The target is an ASCH domain protein from Bacilli, or possibly one domain of it: MNERKTHELKILPEYFTAVASGIKRFEIRKNDRGYNVGDILRLNEYENGKYTGNVHVVEITYITDYAQQDNFVVLGIK

The starting binder is an antibody Fv: VH: EVQLVQSGAEVKKPGESLKISCKGSGYTFTKYYIGWVRQMPGKGLEWMGDIYPKYSDKYYSEKFKVQVTISADKSISTAYLQWSSLKASDTAMYYCARQTLPVIGPLAYWGQGTLVTVSS VL: DIVMTQTPLSLSVTPGQPASISCRSSQSLVDGGGINELHWYLQKPGQSPQLLIYEAKYRFEGVPDRFSGSGSGTDFTLKISRVEAEDVGVYYCMQSGDRPYTFGQGTKVEIK

Modelled complex:
């Protein structure tokens, strides 16, 4: 059985706020850890080389590399 | 205090097997990637691969993918690097190192290194 | 694989003088999270590598403020404002933006 994975990511405050508010419904990331639809992203707000302590949790709903630079993917999130 | 303590130096002959260890302490072992870095005598640093112990996810540099096996035993907070058949060209210093936090990032905490010498 | 190119490969520096090391990556080290995944290490003679600068510009704990990092995307620089005897060793840049993670060739810094 495939286990739903949780991925920990760093994110700058302006992007954190955009995702947490629901305005930004995607993440563009290097495909460096084998993302799958249904996996969880824990977005850890990160400023000045340190975590702020704020975390926002989203689920990957769609993945595409269409028209992206090599090794980048667009992760649709909810 | 985060510490990575590696097993001691090894002197081996070509064709022998070897498993070296890296024991982590002072943190939640399953939450962090542990990587292995090779340094051949007089040479630079080479990332060999890493493991995320929670899921046993392993990632190898293509150069090392067939050469070594990376593993971990969560019950004793220990990562391993092993060879089934050593070659003289495997003579090097091997470091384990941990990511700073449960995200991808710098290798901030390093073991003391394990010197492996393979000679006839 | 992302190729990391350091220049120069060797430096001989008079004590108290500045030093600068360049690192160039074959691909951008920034993604949608906005963080440059470029790190600098020093390996002193006979020691394990130690982290100096992470994410291009932040000094790791205990690192003197004479060390600074700059750059973004593909071009990065480590500067030592006043080289001291304890700064001798080999400096490496490393990227963690994409697997396999890769190091530059190293820059050997010596006091002349």
């Amino acid at each position: 059985m495939n286990e739903r994975k949780t991925h920990e990511l760093k994110i700058l405050p302006e992007y954190f706020t955009a995702v947490a508010s629901g305005i930004k419904r995607f993440e563009i990331r290097k495909n460096d850890r084998g993302y799958n639809v249904g996996d969880i992203l824990r977005l850890n707000e990160y400023e000045n080389g340190k975590y702020t302590g704020n975390v926002h949790v989203v689920e990957i709903t769609y993945i595409t590399d269409y028209a992206q630079q090599d090794n980048f993917v667009v992760l649709g999130i909810k | 205090e985060v510490q990575l303590v590696q097993s001691g130096a090894e002197v081996k002959k070509p064709g022998e097997s070897l498993k070296i260890s890296c024991k982590g302490s002072g943190y939640t072992f399953t939450k962090y990637y542990i990587g292995w870095v090779r340094q051949m005598p007089g040479k630079g640093l080479e990332w060999m691969g890493d493991i995320y112990p929670k899921y046993s996810d392993k990632y190898y540099s293509e150069k090392f993918k067939v050469q070594v096996t990376i593993s971990a035993d969560k019950s004793i907070s220990t990562a391993y690097l092993q060879w089934s058949s050593l070659k003289a060209s495997d003579t090097a210093m091997y470091y384990c190192a941990r990511q700073t936090l449960p995200v991808i990032g710098p290798l901030a905490y390093w073991g003391q290194g394990t010197l492996v010498t393979v000679s006839s | 694989d992302i190729v990391m190119t350091q220049t120069p490969l060797s430096l001989s520096v008079t004590p108290g003088q500045p030093a600068s090391i360049s690192c160039r990556s074959s691909q951008s080290l920034v993604d949608g999270g906005g963080i440059n995944e470029l790190h600098w290490y020093l390996q002193k003679p006979g020691q394990s590598p130690q982290l100096l600068i992470y994410e291009a510009k932040y000094r790791f704990e205990g690192v003197p403020d004479r060390f600074s990092g700059s750059g973004s995307g593909t071009d990065f620089t480590l500067k030592i404002s006043r080289v001291e005897a304890e700064d001798v060793g080999v400096y490496y840049c490393m990227q963690s933006g994409d697997r396999p993670y890769t190091f530059g060739q190293g820059t050997k810094v010596e006091i002349k």

The site combines the target's strand residues Lys5, Thr6, Glu8 to Ile11, Arg29, Lys30 and Tyr46 with loops bearing Glu3, Arg4, Leu12, Asp32, Arg33 and Asn48 to Tyr51. Binder residues are marked VH or VL and numbered sequentially along each chain. Every structure and outcome here is computed, with no assay behind it. Each round mutates the incumbent, the best design so far, and is judged against it.

Is threonine in place of VH Ile104, with glutamine in place of VL Asp98, expected to strengthen or weaken binding?

Prediction: Neither; binding stays about the same. In CDR-H3, threonine keeps the backbone hydrogen bond to target Lys10 but loses the packing against Arg33. In CDR-L3, glutamine keeps only the hydrogen bond to target Asn71. A new salt bridge from VL Arg99 to target Asp32 may offset the losses. Neither mutation is kept.

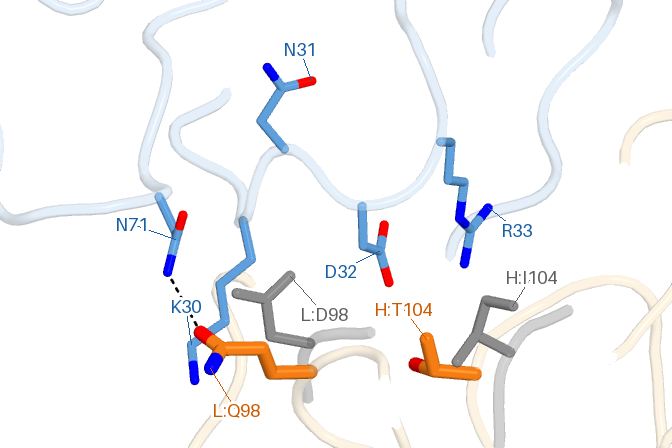
VL Asp98 to glutamine and VH Ile104 to threonine near target Lys30, Arg33 and Asn71, with old side chains gray, new ones orange and target residues blue. These views use one predicted model apiece and draw its polar contacts as dashes; only those that persist from model to model count as bonds in the text.

Suppose the budget covers only variants that improve binding. Does threonine in place of VH Asp57, with leucine in place of VL Ile35, qualify?

Prediction: It doesn't; binding goes down, and the incumbent stays. VH Asp57, in CDR-H2, forms a salt bridge with target Lys5, while VL Ile35, in CDR-L1, rests against target Lys10, Leu12 and Tyr46. The variant cannot be placed reliably, so losing the charge pair is only a possible cause.

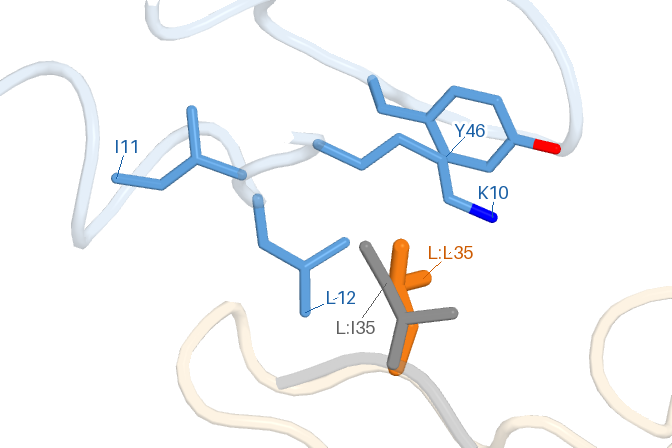
VL Ile35 to leucine, beside target Lys10, Leu12 and Tyr46.

How does aspartate in place of VH Val103, with valine in place of VL Gly97, alter recognition of the target?

Prediction: Recognition improves, and this variant becomes the incumbent. The CDR-H3 aspartate gives up target Tyr51 but still lies along Glu8, Leu9 and Lys10, adding a hydrogen bond to the Lys10 backbone and a salt bridge with Arg33. The CDR-L3 valine, like the glycine before it, only grazes target Lys30. The new polar bonds offer a plausible explanation, though neither mutation is tested alone.

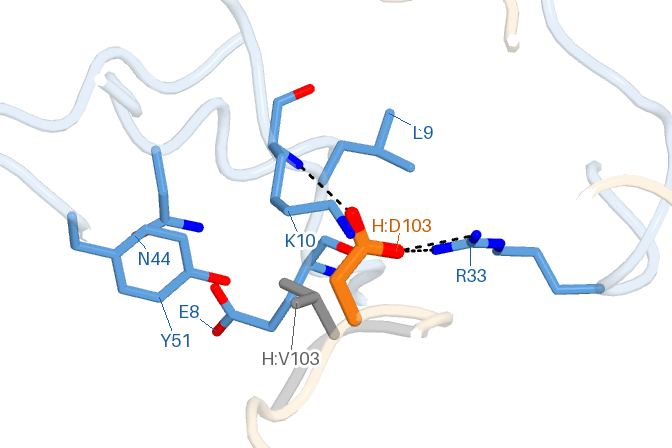
VH Val103 to aspartate, among target Glu8, Leu9, Lys10, Arg33 and Tyr51.

Does aspartate in place of VH Tyr55 leave the binder with less affinity than the incumbent?

Prediction: Yes, far less, and it is dropped. This CDR-H2 tyrosine lies against target Glu3 and Lys5 and hydrogen-bonds to the Thr6 backbone. The variant yields no trustworthy complex, but a short, charged side chain probably cannot supply the ring's surface or reach.

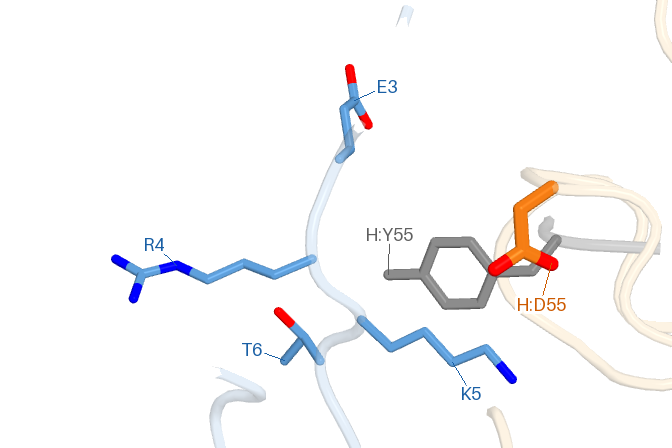
VH Tyr55 to aspartate, beside target Glu3, Lys5 and Thr6.

Is phenylalanine in place of VL Tyr58, with glutamine in place of VL Asp98, bad news for binding?

Prediction: No, neither good nor bad, so the incumbent stands. In CDR-L2, phenylalanine covers target Asn48 and Gly49 as tyrosine does, suggesting that the hydroxyl is dispensable. Glutamine trades a salt bridge with target Lys30 for a hydrogen bond and loses the bond to Asn71.

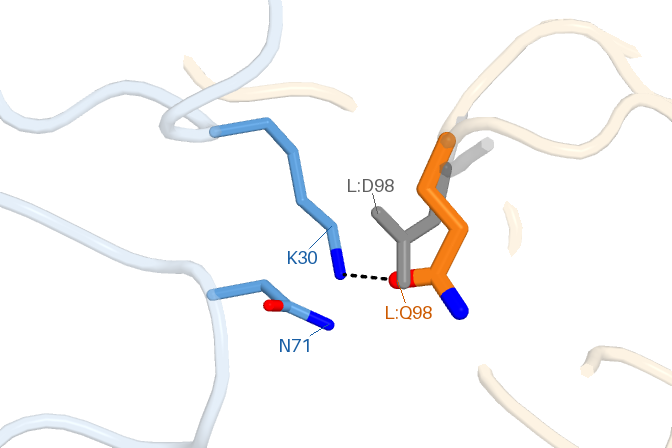
VL Asp98 to glutamine, with target Lys30 and Asn71.

Should glutamine in place of VL Ile35 strengthen or weaken binding?

Prediction: Neither; binding is much the same, and isoleucine stays. Glutamine retains the contact with target Tyr46 but not Lys10, while VH Pro102 settles against target Tyr51. The position seems to tolerate a polar side chain.

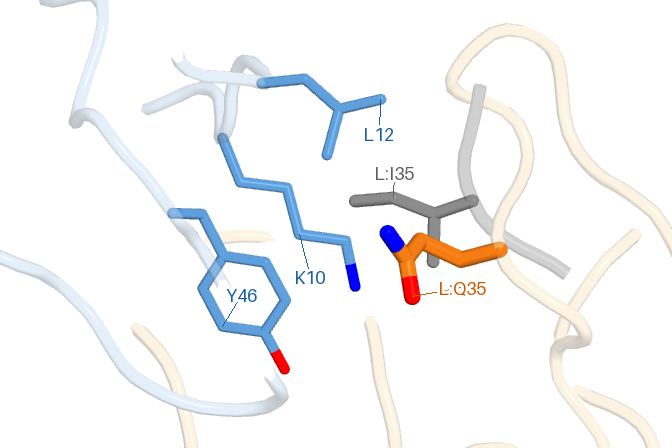
VL Ile35 to glutamine, near target Lys10, Leu12 and Tyr46.

If only stronger binders make the cut, does leucine in place of VH Tyr55, with glutamate in place of VH Asp103, qualify?

Prediction: It doesn't; binding falls sharply. Leucine cannot make tyrosine's hydrogen bond to target Thr6, and glutamate may be too long to reproduce aspartate's bonds to target Lys10 and Arg33. With paired mutations and no dependable structure, the blame cannot be divided.

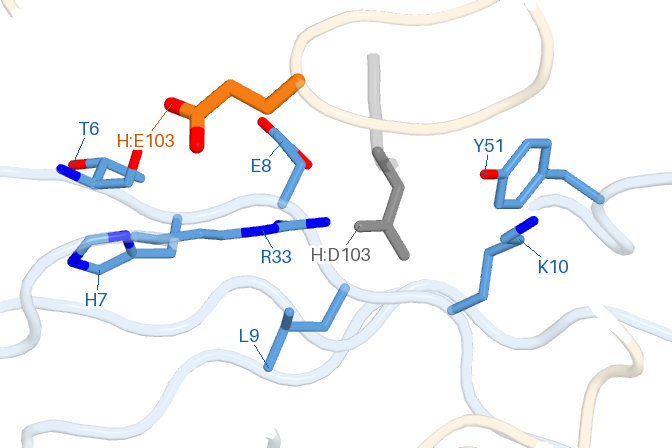
VH Asp103 to glutamate, among target Glu8, Leu9, Lys10 and Arg33.

What happens to recognition with glutamine in place of VH Ile104 and threonine in place of VL Tyr58?

Prediction: Recognition worsens, and both are discarded. Glutamine hydrogen-bonds to target Arg33 instead of packing against it, and the backbone bond to Lys10 disappears. Threonine scarcely reaches target Asn48 and Gly49, and VH Asp103 loses its packing against target Leu9 and Lys10. The new polar contacts apparently fail to repay the lost surface.

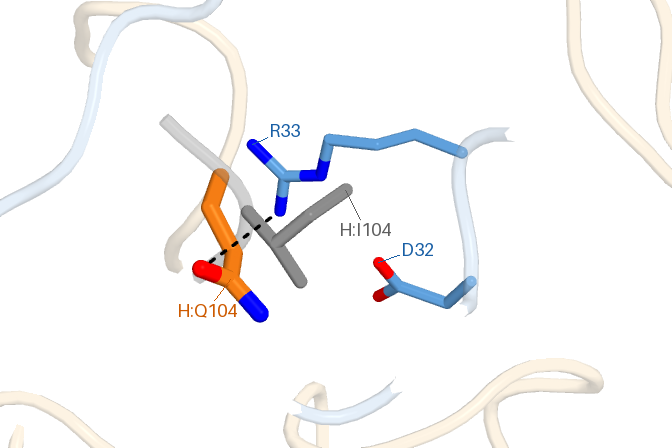
VH Ile104 to glutamine, beside target Asp32 and Arg33.

Does the variant with leucine in place of VL Gly33 retain less affinity than the incumbent?

Prediction: No, it holds more and takes over as incumbent. The CDR-L1 glycine only brushes target Leu12, Tyr15 and Arg29, whereas leucine packs against Lys10 and Leu12. The added nonpolar contact seems to outweigh what this model loses at target Lys10: packing from VL Ile35 and salt bridges from VL Glu37 and VL Glu55.

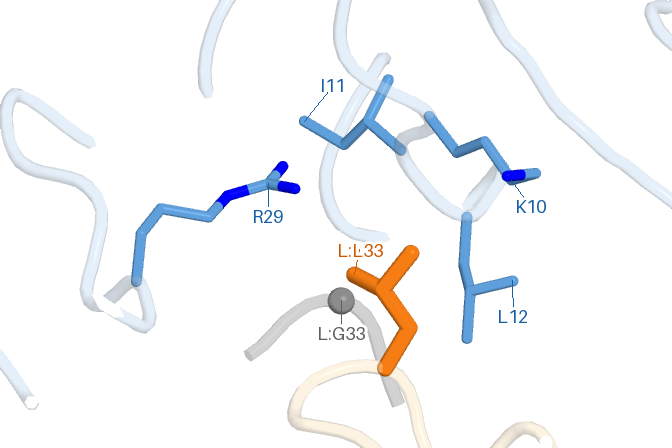
VL Gly33 to leucine, near target Lys10, Leu12 and Arg29.

Would aspartate in place of VH Leu101 be bad news for binding?

Prediction: Neither good nor bad, and leucine remains. This CDR-H3 leucine touches target Tyr46 and Tyr51. Aspartate keeps only Tyr51, against which VH Pro102 no longer packs. Those lost contacts appear to count for little.

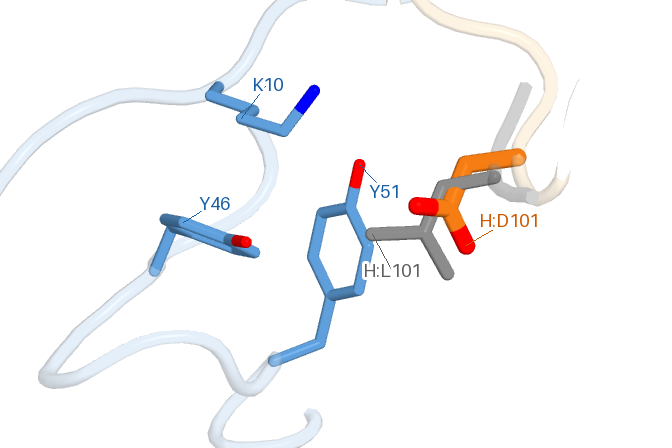
VH Leu101 to aspartate, with target Lys10, Tyr46 and Tyr51.

Is lysine in place of VH Gly105 expected to strengthen or weaken binding?

Prediction: It strengthens binding and is carried forward. Glycine makes no consistent target contact, while lysine reaches from CDR-H3 to form a salt bridge with target Asp32. Nearby, VH Pro102 and VH Asp103 gain backbone hydrogen bonds to target Tyr51 and Lys10, respectively. These gains apparently outweigh the like charge of neighboring target Arg33 and some lost contacts, including a salt bridge from VH Asp103 to target Lys10.

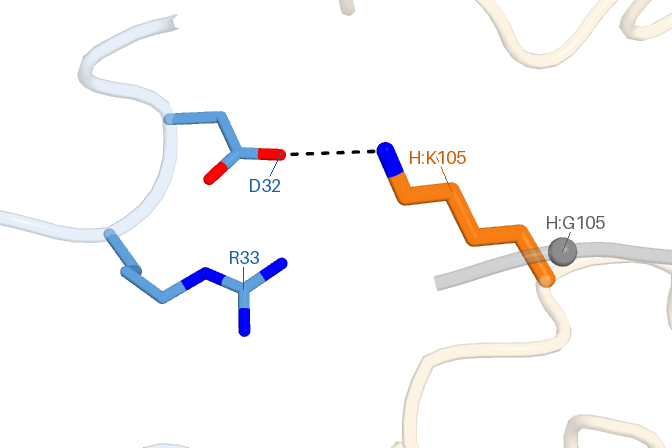
VH Gly105 to lysine, beside target Asp32 and Arg33.

On a budget reserved for improvements, does valine in place of VH Pro102 qualify?

Prediction: It doesn't; binding goes down. Valine preserves proline's contact with target Glu8 and its backbone bond to Tyr51, and even adds packing there, although VH Asp103 stops packing against target Lys10. The contacts do not clearly explain the decline; proline's rigidity may help shape CDR-H3.

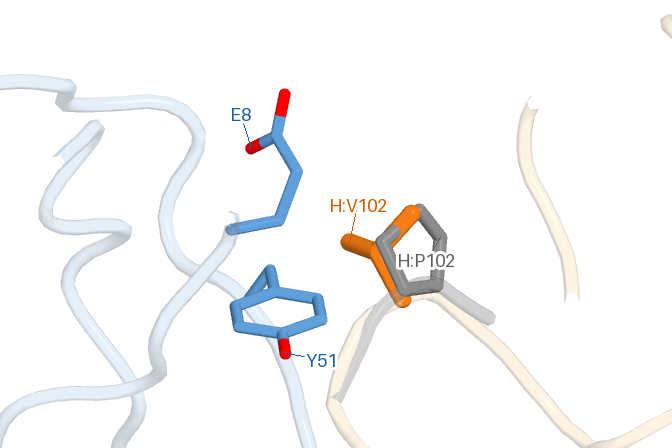
VH Pro102 to valine, with target Glu8 and Tyr51.

How does isoleucine in place of VH Tyr55 alter recognition?

Prediction: Recognition worsens greatly, so tyrosine stays. Isoleucine still touches target Lys5 but cannot hydrogen-bond to the Thr6 backbone, and VL Val97 loses a backbone bond to target Lys30. Hydrophobic contact alone seems a poor substitute for the ring and its hydroxyl.

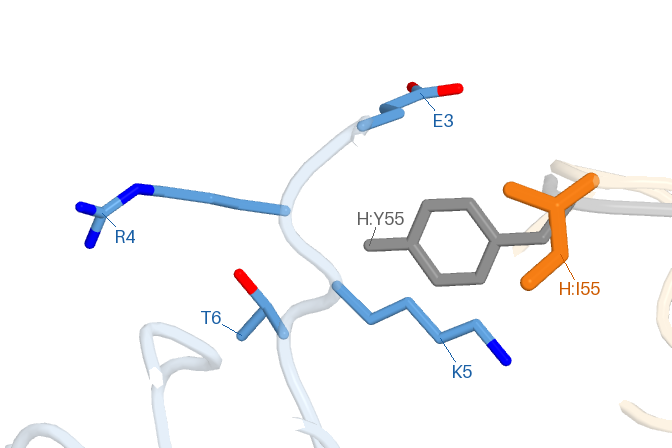
VH Tyr55 to isoleucine, near target Glu3, Lys5 and Thr6.

Does tryptophan in place of VL Glu55 leave less affinity than the incumbent has?

Prediction: Yes, far less, and it is rejected. In the incumbent, this CDR-L2 glutamate again forms a salt bridge with target Lys10, and it hydrogen-bonds to Tyr46. Tryptophan lies against both and against Gly49, but makes neither bond. VH Asp103 and VL Asp31 pair with target Lys10 instead, so the placement of the charge probably matters, though the ring's bulk may also hurt.

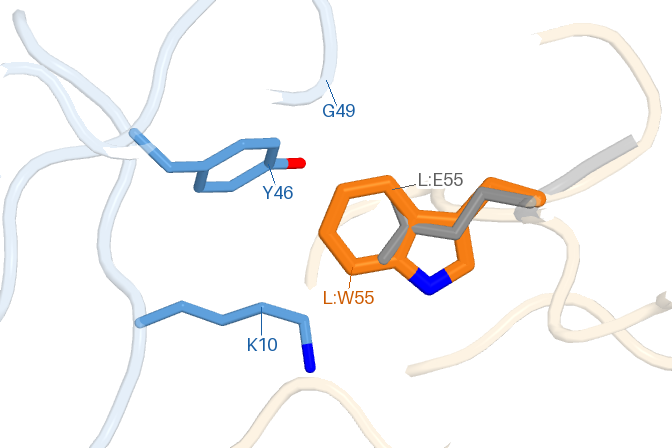
VL Glu55 to tryptophan, among target Lys10, Tyr46 and Gly49.

Is isoleucine in place of VH Asp103, with leucine in place of VH Ile104, bad news for binding?

Prediction: Yes, very bad news, and neither is kept. The new isoleucine touches more of the target but forfeits the hydrogen bonds to Lys10 and the salt bridge with Arg33. Leucine keeps target Tyr46 but loses Tyr51, and the backbone bond from VH Pro102 to that tyrosine also goes. Broader packing seems unable to replace the polar network.

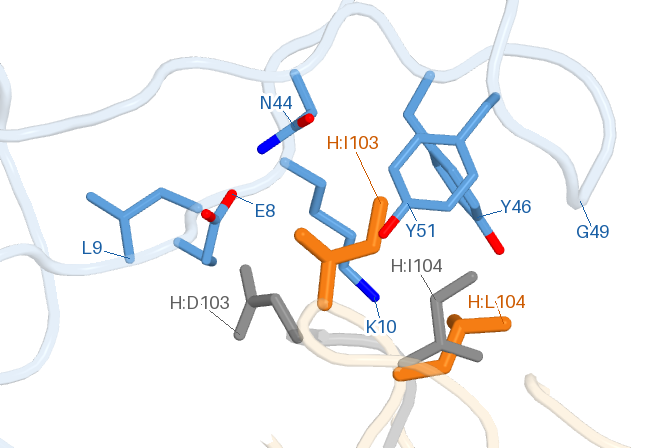
VH Asp103 to isoleucine and VH Ile104 to leucine, near target Glu8, Lys10, Tyr46 and Tyr51.

Should glutamate in place of VL Asp98 strengthen or weaken binding?

Prediction: Neither; binding stays about level, and aspartate is retained. Both acids form a salt bridge with target Lys30, whose flexible side chain presumably accommodates either length.

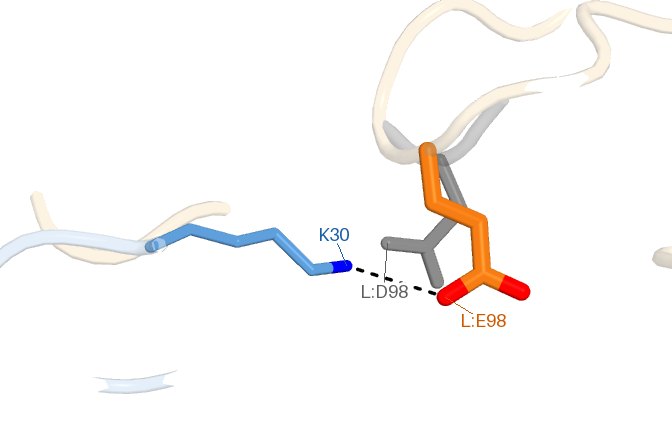
VL Asp98 to glutamate, beside target Lys30.

The best design overall carries VH Asp103, VH Lys105, VL Leu33 and VL Val97, and is predicted to bind far better than the start: VH: EVQLVQSGAEVKKPGESLKISCKGSGYTFTKYYIGWVRQMPGKGLEWMGDIYPKYSDKYYSEKFKVQVTISADKSISTAYLQWSSLKASDTAMYYCARQTLPDIKPLAYWGQGTLVTVSS VL: DIVMTQTPLSLSVTPGQPASISCRSSQSLVDGLGINELHWYLQKPGQSPQLLIYEAKYRFEGVPDRFSGSGSGTDFTLKISRVEAEDVGVYYCMQSVDRPYTFGQGTKVEIK

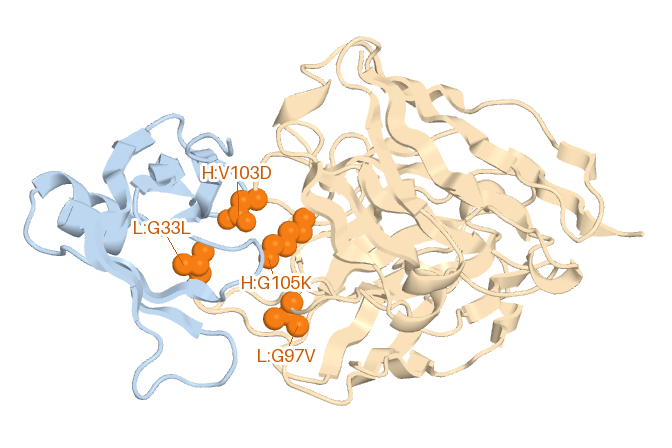
The final complex, with the target pale blue, the binder pale orange and side chains that differ from the start as orange spheres.

Against this target, the predictions favor well-placed polar bonds supported by packing. In CDR-H2, that means tyrosine at VH 55, covering target Lys5 and bonding to the Thr6 backbone, and possibly an acid at VH 57. In CDR-H3, they favor proline at VH 102, aspartate at VH 103 for target Lys10 and Arg33, and lysine at VH 105 for target Asp32. The aspartate's gain is seen only alongside valine at VL 97. Around target Lys10, they prefer leucine at VL 33 and glutamate at VL 55, while an aromatic ring at VL 58 probably suits target Asn48 and Gly49.

There appears to be more freedom at VH 101, VL 35 and VL 98, where the polar replacements tried leave predicted binding level. The changes the predictions most disfavor are replacing VH Tyr55 with an aliphatic or short acidic residue, and trading the acid at VL 55, or probably at VH 103, for hydrophobic bulk, even when that bulk touches more of the target.